# Replacements in a minibinder against MgrA

The target is the HTH-type transcriptional regulator MgrA.

Target sequence: MTNSFDVSDYQRYAQAARLVARTHIKLVEALDAELAAFDISTAQYAVMAALVAGRAHTAAQICHELSYDSGAMTRMLDRLAHKDLLLRKRSLDDRRTVLVELTAHGQALYPAMLARTNLVLRQFFTRYEGDELETLAALLQKTAIS

Starting minibinder: SKESEEELEKIYEEFAEEALKLYKKGRKKYKKLKKKGDKVDPEEFEKLYRAIRKEFNKIERKFQEKLEKFERKNQ

Computed backbone of the complex, before any changes:
């Protein structure tokens, strides 16, 4: 094997990168369109979903779960709090820890958001046959968990 | 089959549409309470949230019944 730059490998990697990016853009566009009725974005919905699922309980955990920078997360949480969908409070045990919860208002409205986003996910992913969707998820997980 | 897939899709679409209508009605009532500011009794918000939850449970039961019937029909 030579040390020369391999243009064919670059082309394969670039194509995969473009397809992943395009798929993500299309999915977010579809979700944003449905979530517009709730006056929230896909990113804002993802925060609420992580809290409901029990995958996160602190601002830092949400930030890690969604792979957002801390500044973007702070602005996101501010917007959701102003909509009375979540609240933040300092942990009594560790004042550096910011606990995040859905408000009663957020909890009451979330099921409708879930019902609409579930319809989008069905329409987007039912085109895969057999175990193609499970295979796709397994392949993507190799890079999403690093 | 294509016909079964279309039937299933309509079941999900109906559920999602009813959920959206409930959200819009609930949001309208929430905004009215919020405009009252400090004058609103906190119990009014709890009453609203209980009503929303009760109505959503009815919508969800209807959806689940349609799904179960669809599954038996298409075994």
């Amino acid at each position: 094997m030579t040390n020369s730059f391999d243009v064919s490998d670059y082309q394969r990697y670039a194509q995969a990168a473009r397809l992943v990016a395009r798929t993500h853009i299309k999915l977010v566009e579809a979700l944003d369109a449905e979530l517009a009725a709730f006056d929230i974005s896909t990113a804002q919905y993802a925060v609420m979903a992580a809290l409901v699922a029990g995958r996160a309980h602190t601002a830092a955990q949400i930030c890690h779960e969604l792979s957002y920078d801390s500044g973007a997360m702070t602005r996101m949480l501010d917007r959701l709090a102003h909509k009375d969908l979540l609240l933040r409070k300092r942990s009594l045990d560790d004042r550096r820890t910011v606990l995040v919860e859905l408000t009663a208002h957020g909890q009451a409205l979330y099921p409708a958001m879930l019902a609409r986003t579930n319809l989008v996910l069905r329409q987007f992913f039912t085109r895969y046959e057999g175990d193609e969707l499970e295979t796709l998820a397994a392949l993507l997980q190799k890079t999403a968990i690093s | 089959s294509k016909e079964s897939e279309e039937e299933l899709e309509k079941i999900y679409e109906e559920f999602a549409e009813e959920a959206l209508k409930l959200y819009k009605k609930g949001r309208k009532k929430y905004k009215k309470l919020k405009k009252k500011g400090d004058k609103v009794d906190p119990e009014e918000f709890e009453k609203l949230y209980r009503a929303i939850r009760k109505e959503f449970n009815k919508i969800e039961r209807k959806f689940q019944e349609k799904l179960e019937k669809f599954e038996r029909k298409n075994q």

All structures and binding outcomes here were predicted by a model, and none was measured experimentally.

## L20V

The first candidate carried L20V, which was predicted to be severely damaging. In the parent, the best design so far, Leu20 on the binder's first helix lay against the target's Phe38 and Arg116. With valine, the model could not place the binder reliably. The shorter, β-branched side chain may have lacked leucine's reach, and it suits a helix less well.

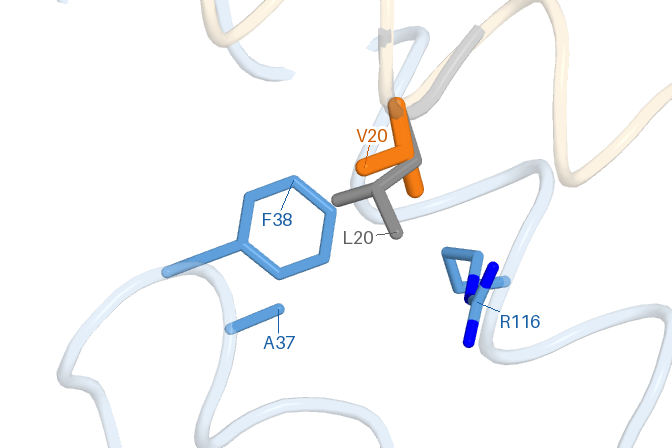
L20V beside the target's Ala37, Phe38 and Arg116, with the old side chain in gray, the new one in orange and target residues in blue. Only one of the repeated predictions is pictured each time, with dashes for its possible hydrogen bonds; the text follows the consensus of the predictions, so the two can differ.

## Y49S

Y49S, on the binder's second helix, was expected to hurt binding. Tyr49 had covered the target's Ala104, His105 and Ala108, whereas serine only grazed Ala104. The binder settled differently, and its Ala16 lost a backbone hydrogen bond to the target's Arg116. The broad ring had probably helped to hold it in position.

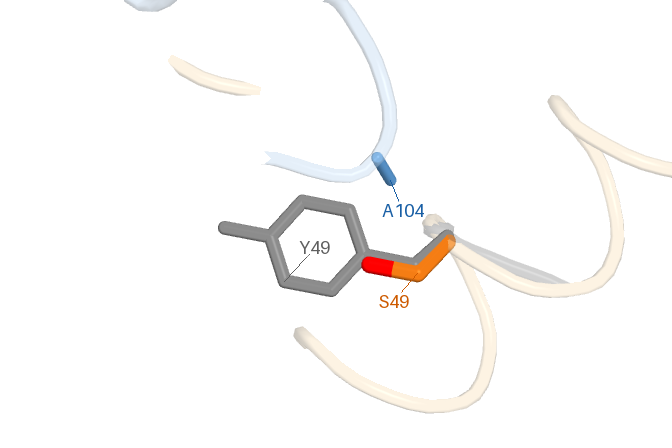
Y49S near the target's Ala104, with the old binder superimposed on the new pose.

## E9H

The model predicted E9H to be neutral, so the parent stayed. Glu9, early in the first helix, had hydrogen-bonded to the target's Gln123, and histidine rested against that residue instead. The salt bridge from the binder's Glu17 to the target's Arg116 also disappeared, at no evident cost.

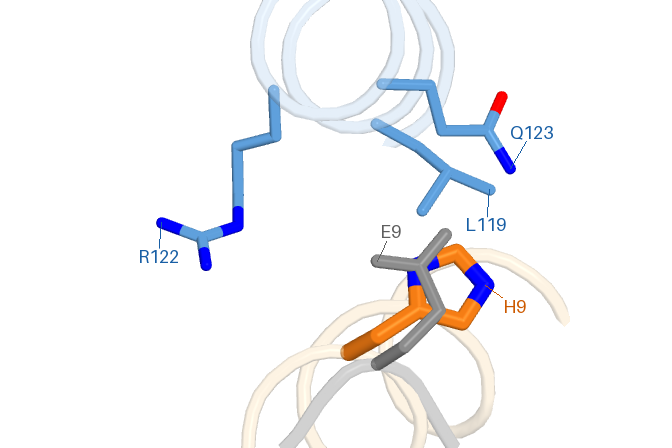
E9H with the target's Leu119, Arg122 and Gln123.

## Y49M

Y49M was predicted to diminish binding sharply. Tyrosine's contacts with the target's Ala104, His105 and Ala108 gave way to a complex too uncertain to interpret. Flexible methionine may be a poor stand-in for a rigid ring, though the contacts did not explain why it fared worse than serine.

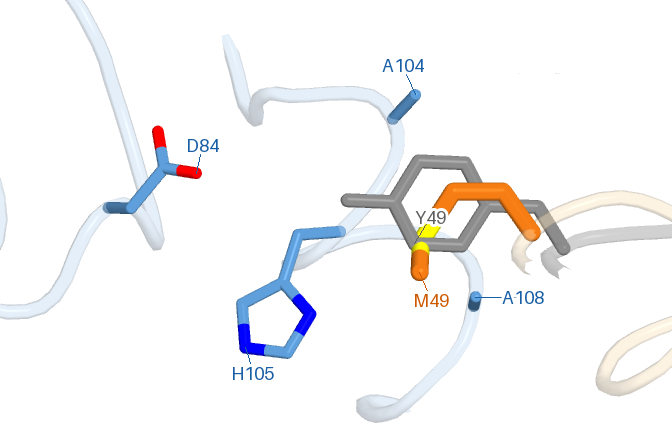
Y49M with the target's Asp84, Ala104, His105 and Ala108.

## Y30S

Replacement Y30S was predicted to be deleterious. From the first helix, Tyr30 had hydrogen-bonded to Asp84 in a target loop and leaned on the target's His105. Serine formed a hydrogen bond with His105 but lost Asp84, and the binder moved, with the same distant contact changes as in Y49S. A hydroxyl alone apparently could not replace tyrosine's length and surface.

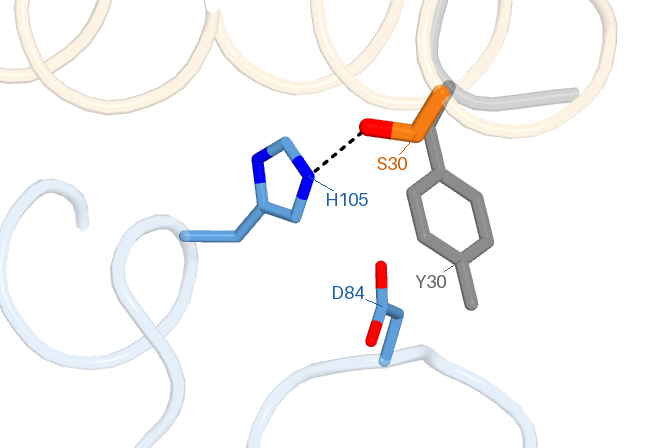
Y30S with the target's Asp84 and His105, the old binder overlaid on the new pose.

## Y49L

The Y49L candidate was expected to bind less well than the parent. Leucine kept contact with the target's Ala104 and His105 but not Ala108, and the binder's Glu17 lost its salt bridge. With serine, methionine and leucine all falling short, the position seemed to favor tyrosine's shape over simple hydrophobicity.

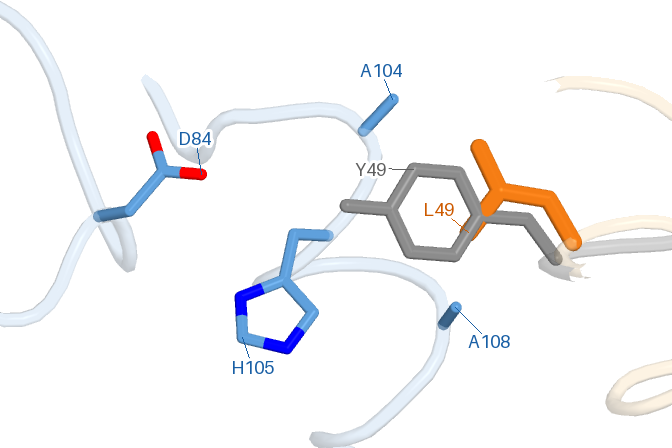
Y49L beside the target's Asp84, Ala104, His105 and Ala108.

## A19D

A19D was predicted to be highly deleterious. Ala19, midway along the first helix, had sat against the target's Ala112, and aspartate left no dependable model of the complex. A carboxylate pressed against this nonpolar patch would probably lose its surrounding water without finding a partner.

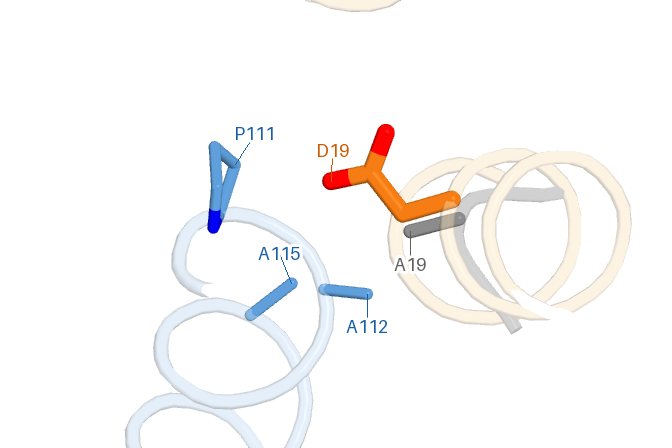
A19D facing the target's Pro111, Ala112 and Ala115.

## E17V

With E17V, binding was predicted to diminish. The first helix's Glu17 had formed a salt bridge with the target's Arg116, which valine merely brushed. The lost charge may have mattered, but E9H had shed the same bridge harmlessly, so valine's low helix propensity may also have contributed.

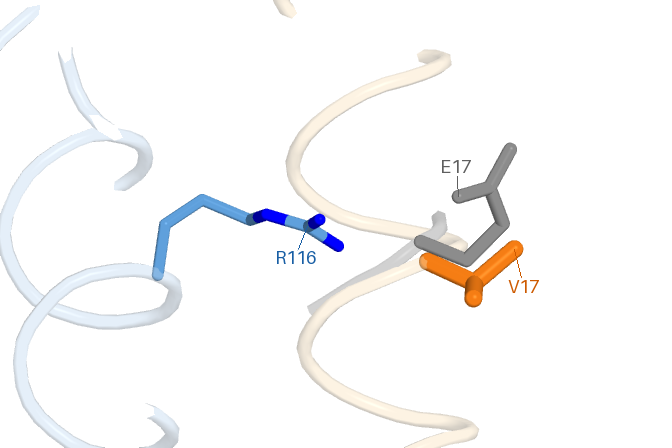
E17V next to the target's Arg116.

## E9L

E9L was predicted to be tolerated, with no gain, and was not kept. Like histidine, leucine exchanged the hydrogen bond to the target's Gln123 for simple contact. That bond therefore seemed to be worth little, as is common where water competes for polar groups.

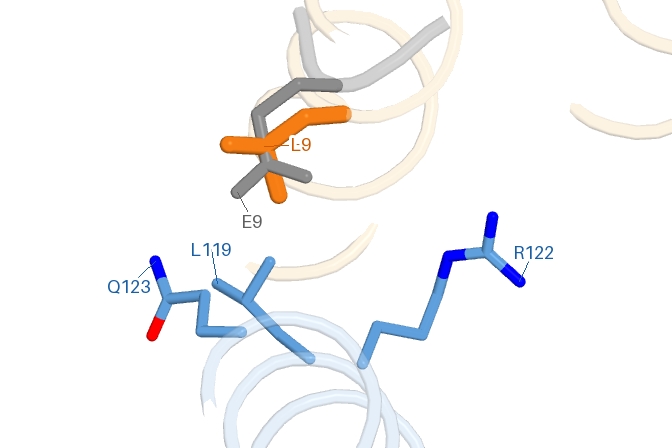
E9L with the target's Leu119, Arg122 and Gln123.

## G26Y

G26Y was predicted to boost binding, and this candidate became the parent. Gly26, on the first helix, had made no consistent contact with the target. Tyrosine hydrogen-bonded to the target's His105 and spread across His105, Ala108 and Leu109.

The binder's Tyr49 gave up the target's Ala108, and its Leu20 lost contact with the target's Phe38. Filling vacant space with a ring that offered both nonpolar surface and a hydroxyl apparently outweighed those losses.

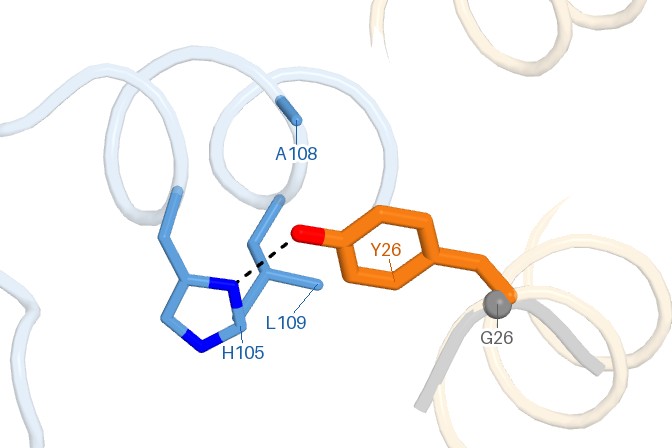
G26Y with the target's His105, Ala108 and Leu109.

## E13Q

Made on the parent carrying Tyr26, E13Q was expected to make no real difference and was set aside. Glutamine lay against the target's Leu119 as the first helix's Glu13 had, suggesting that this contact needed no negative charge. The binder's Glu17 again lost its salt bridge without a clear penalty.

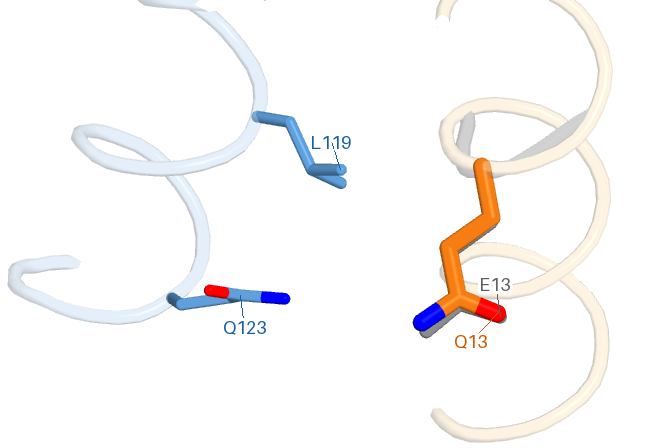
E13Q near the target's Leu119 and Gln123.

## A19H

A19H was expected to hurt. Histidine touched the target's Pro111 and Ala115 as well as Ala112, alanine's partner. However, hydrogen bonds were lost from the binder's Ala16 backbone to the target's Arg116, and from its Glu9 to the target's Gln123. The ring probably crowded a close approach between helices, so added contact did not mean a better fit.

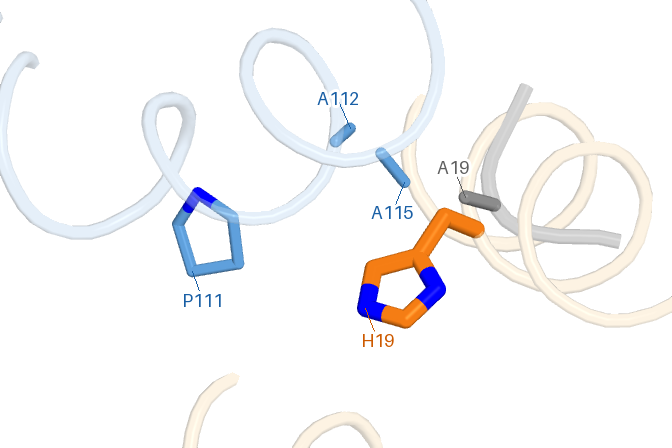
A19H against the target's Pro111, Ala112 and Ala115.

## A19G

The model also predicted A19G to be damaging. Glycine kept only a faint contact with the target's Ala112, and the backbone hydrogen bond from the binder's Ala16 to the target's Arg116 was again lost. Alanine's methyl group seemed to fit where aspartate and histidine were too polar or too large, and it supports a helix better than glycine does.

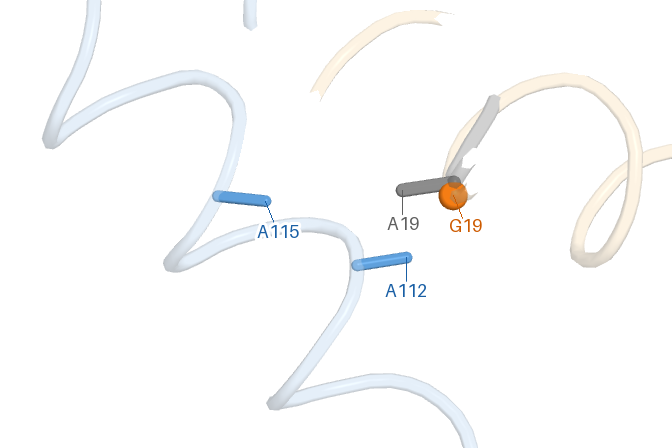
A19G with the target's Ala112 and Ala115.

## E13K

Reversing a charge with E13K was predicted to be neutral, leaving the parent unchanged. Lysine made only glancing contact with the target's Leu119, and the salt bridge from the binder's Glu17 dropped out. Position 13 thus accepted negative, neutral and positive side chains, suggesting that it contributed little.

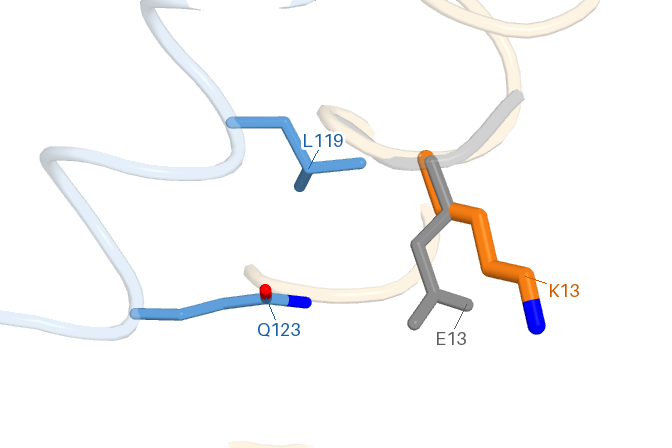
E13K near the target's Leu119 and Gln123.

## Y26Q

Y26Q was predicted to diminish binding. Tyrosine's hold on the target's His105, Ala108 and Leu109 vanished, and glutamine found no lasting partner. The binder's Tyr49 and Ile52 took up contact with Ala108 without making good the loss. Since glutamine can also form hydrogen bonds and is good in helices, tyrosine's advantage probably depended on its ring.

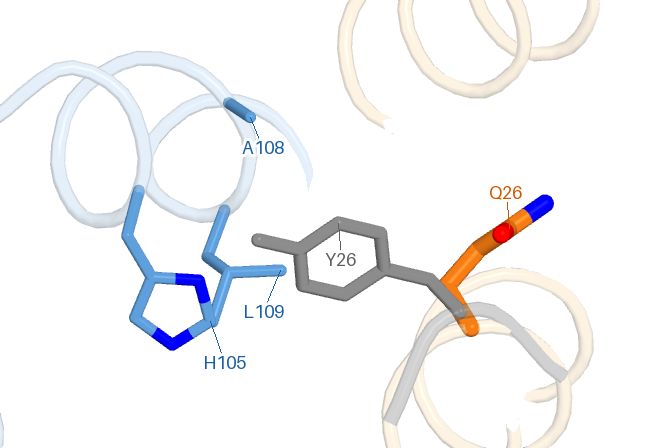
Y26Q with the target's His105, Ala108 and Leu109.

## I52P

For I52P, the predicted effect was severely deleterious. Ile52 had only skimmed the target's Ala108, yet proline left the binder's placement unresolved. Proline lacks the backbone NH needed for helical hydrogen bonding, so it probably distorted the second helix, which also carries Tyr49.

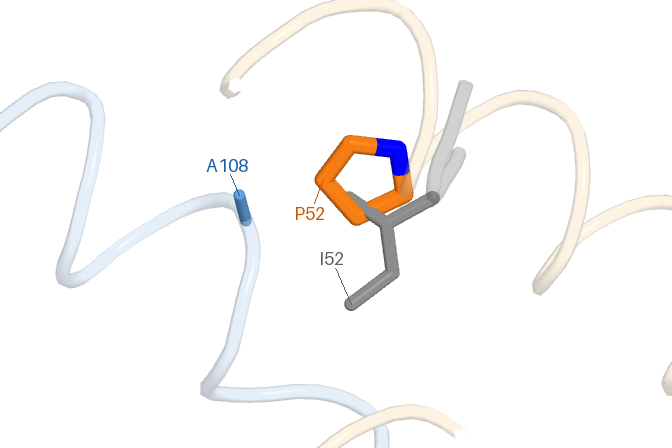
I52P near the target's Ala108.

## Y23A

Y23A was predicted to be advantageous and was kept. In the parent, Tyr23 on the first helix had lain against the target's Phe38 and Leu109, and alanine retained only Phe38. The binder's Arg27, one turn along, now touched both and hydrogen-bonded to the backbone of the target's Ala37, while the binder's Glu9 lost its bond to the target's Gln123.

Removing the ring seemingly made room for arginine. This replacement was tried only with Tyr26 present, so its predicted benefit may depend on that neighbor.

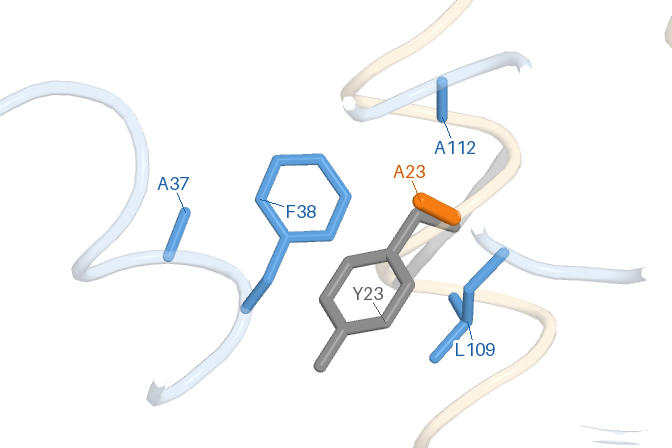
Y23A with the target's Ala37, Phe38, Leu109 and Ala112.

## The final design

The best design overall combined G26Y and Y23A. It was predicted to bind far better than the starting minibinder, through a confidently modelled interface.

Final sequence: SKESEEELEKIYEEFAEEALKLAKKYRKKYKKLKKKGDKVDPEEFEKLYRAIRKEFNKIERKFQEKLEKFERKNQ

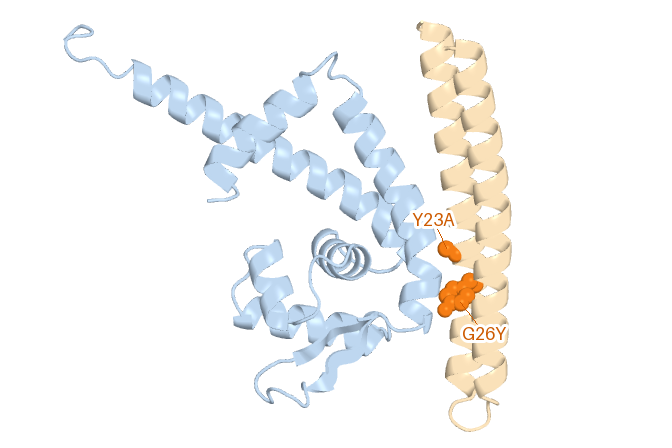
The final complex, with the target in pale blue, the binder in pale orange and the side chains of G26Y and Y23A as orange spheres.

## What MgrA wants from a binder

The predictions favored a first helix that carried most of the interface, with tyrosines around the target's His105. The binder's Tyr26 covered His105, Ala108 and Leu109, and its Tyr30 reached the target's Asp84. From the second helix, Tyr49 met the target's Ala104. Every non-aromatic replacement tried for these tyrosines was expected to hurt.

Nearer the middle of the first helix, size seemed decisive. The predictions favored alanine at binder position 19, opposite the target's Ala112, and leucine over valine at 20, against the target's Phe38 and Arg116. With Tyr26 in place, they favored alanine at 23, letting the binder's Arg27 reach the target's Ala37 backbone, Phe38 and Leu109.

Glutamate was preferred to valine at binder position 17, facing the target's Arg116, although its salt bridge came and went. Positions 9 and 13 were permissive, with Glu9 ending up paired with the target's Arg122. The binder's Tyr12, Phe15, Ala16 and Phe56 also touched the target, but were never varied.

The predictions argued against a negative charge, a bulky ring or glycine at binder position 19, against valine at 17 or 20, and against proline within the second helix, even at a position that made little contact with the target.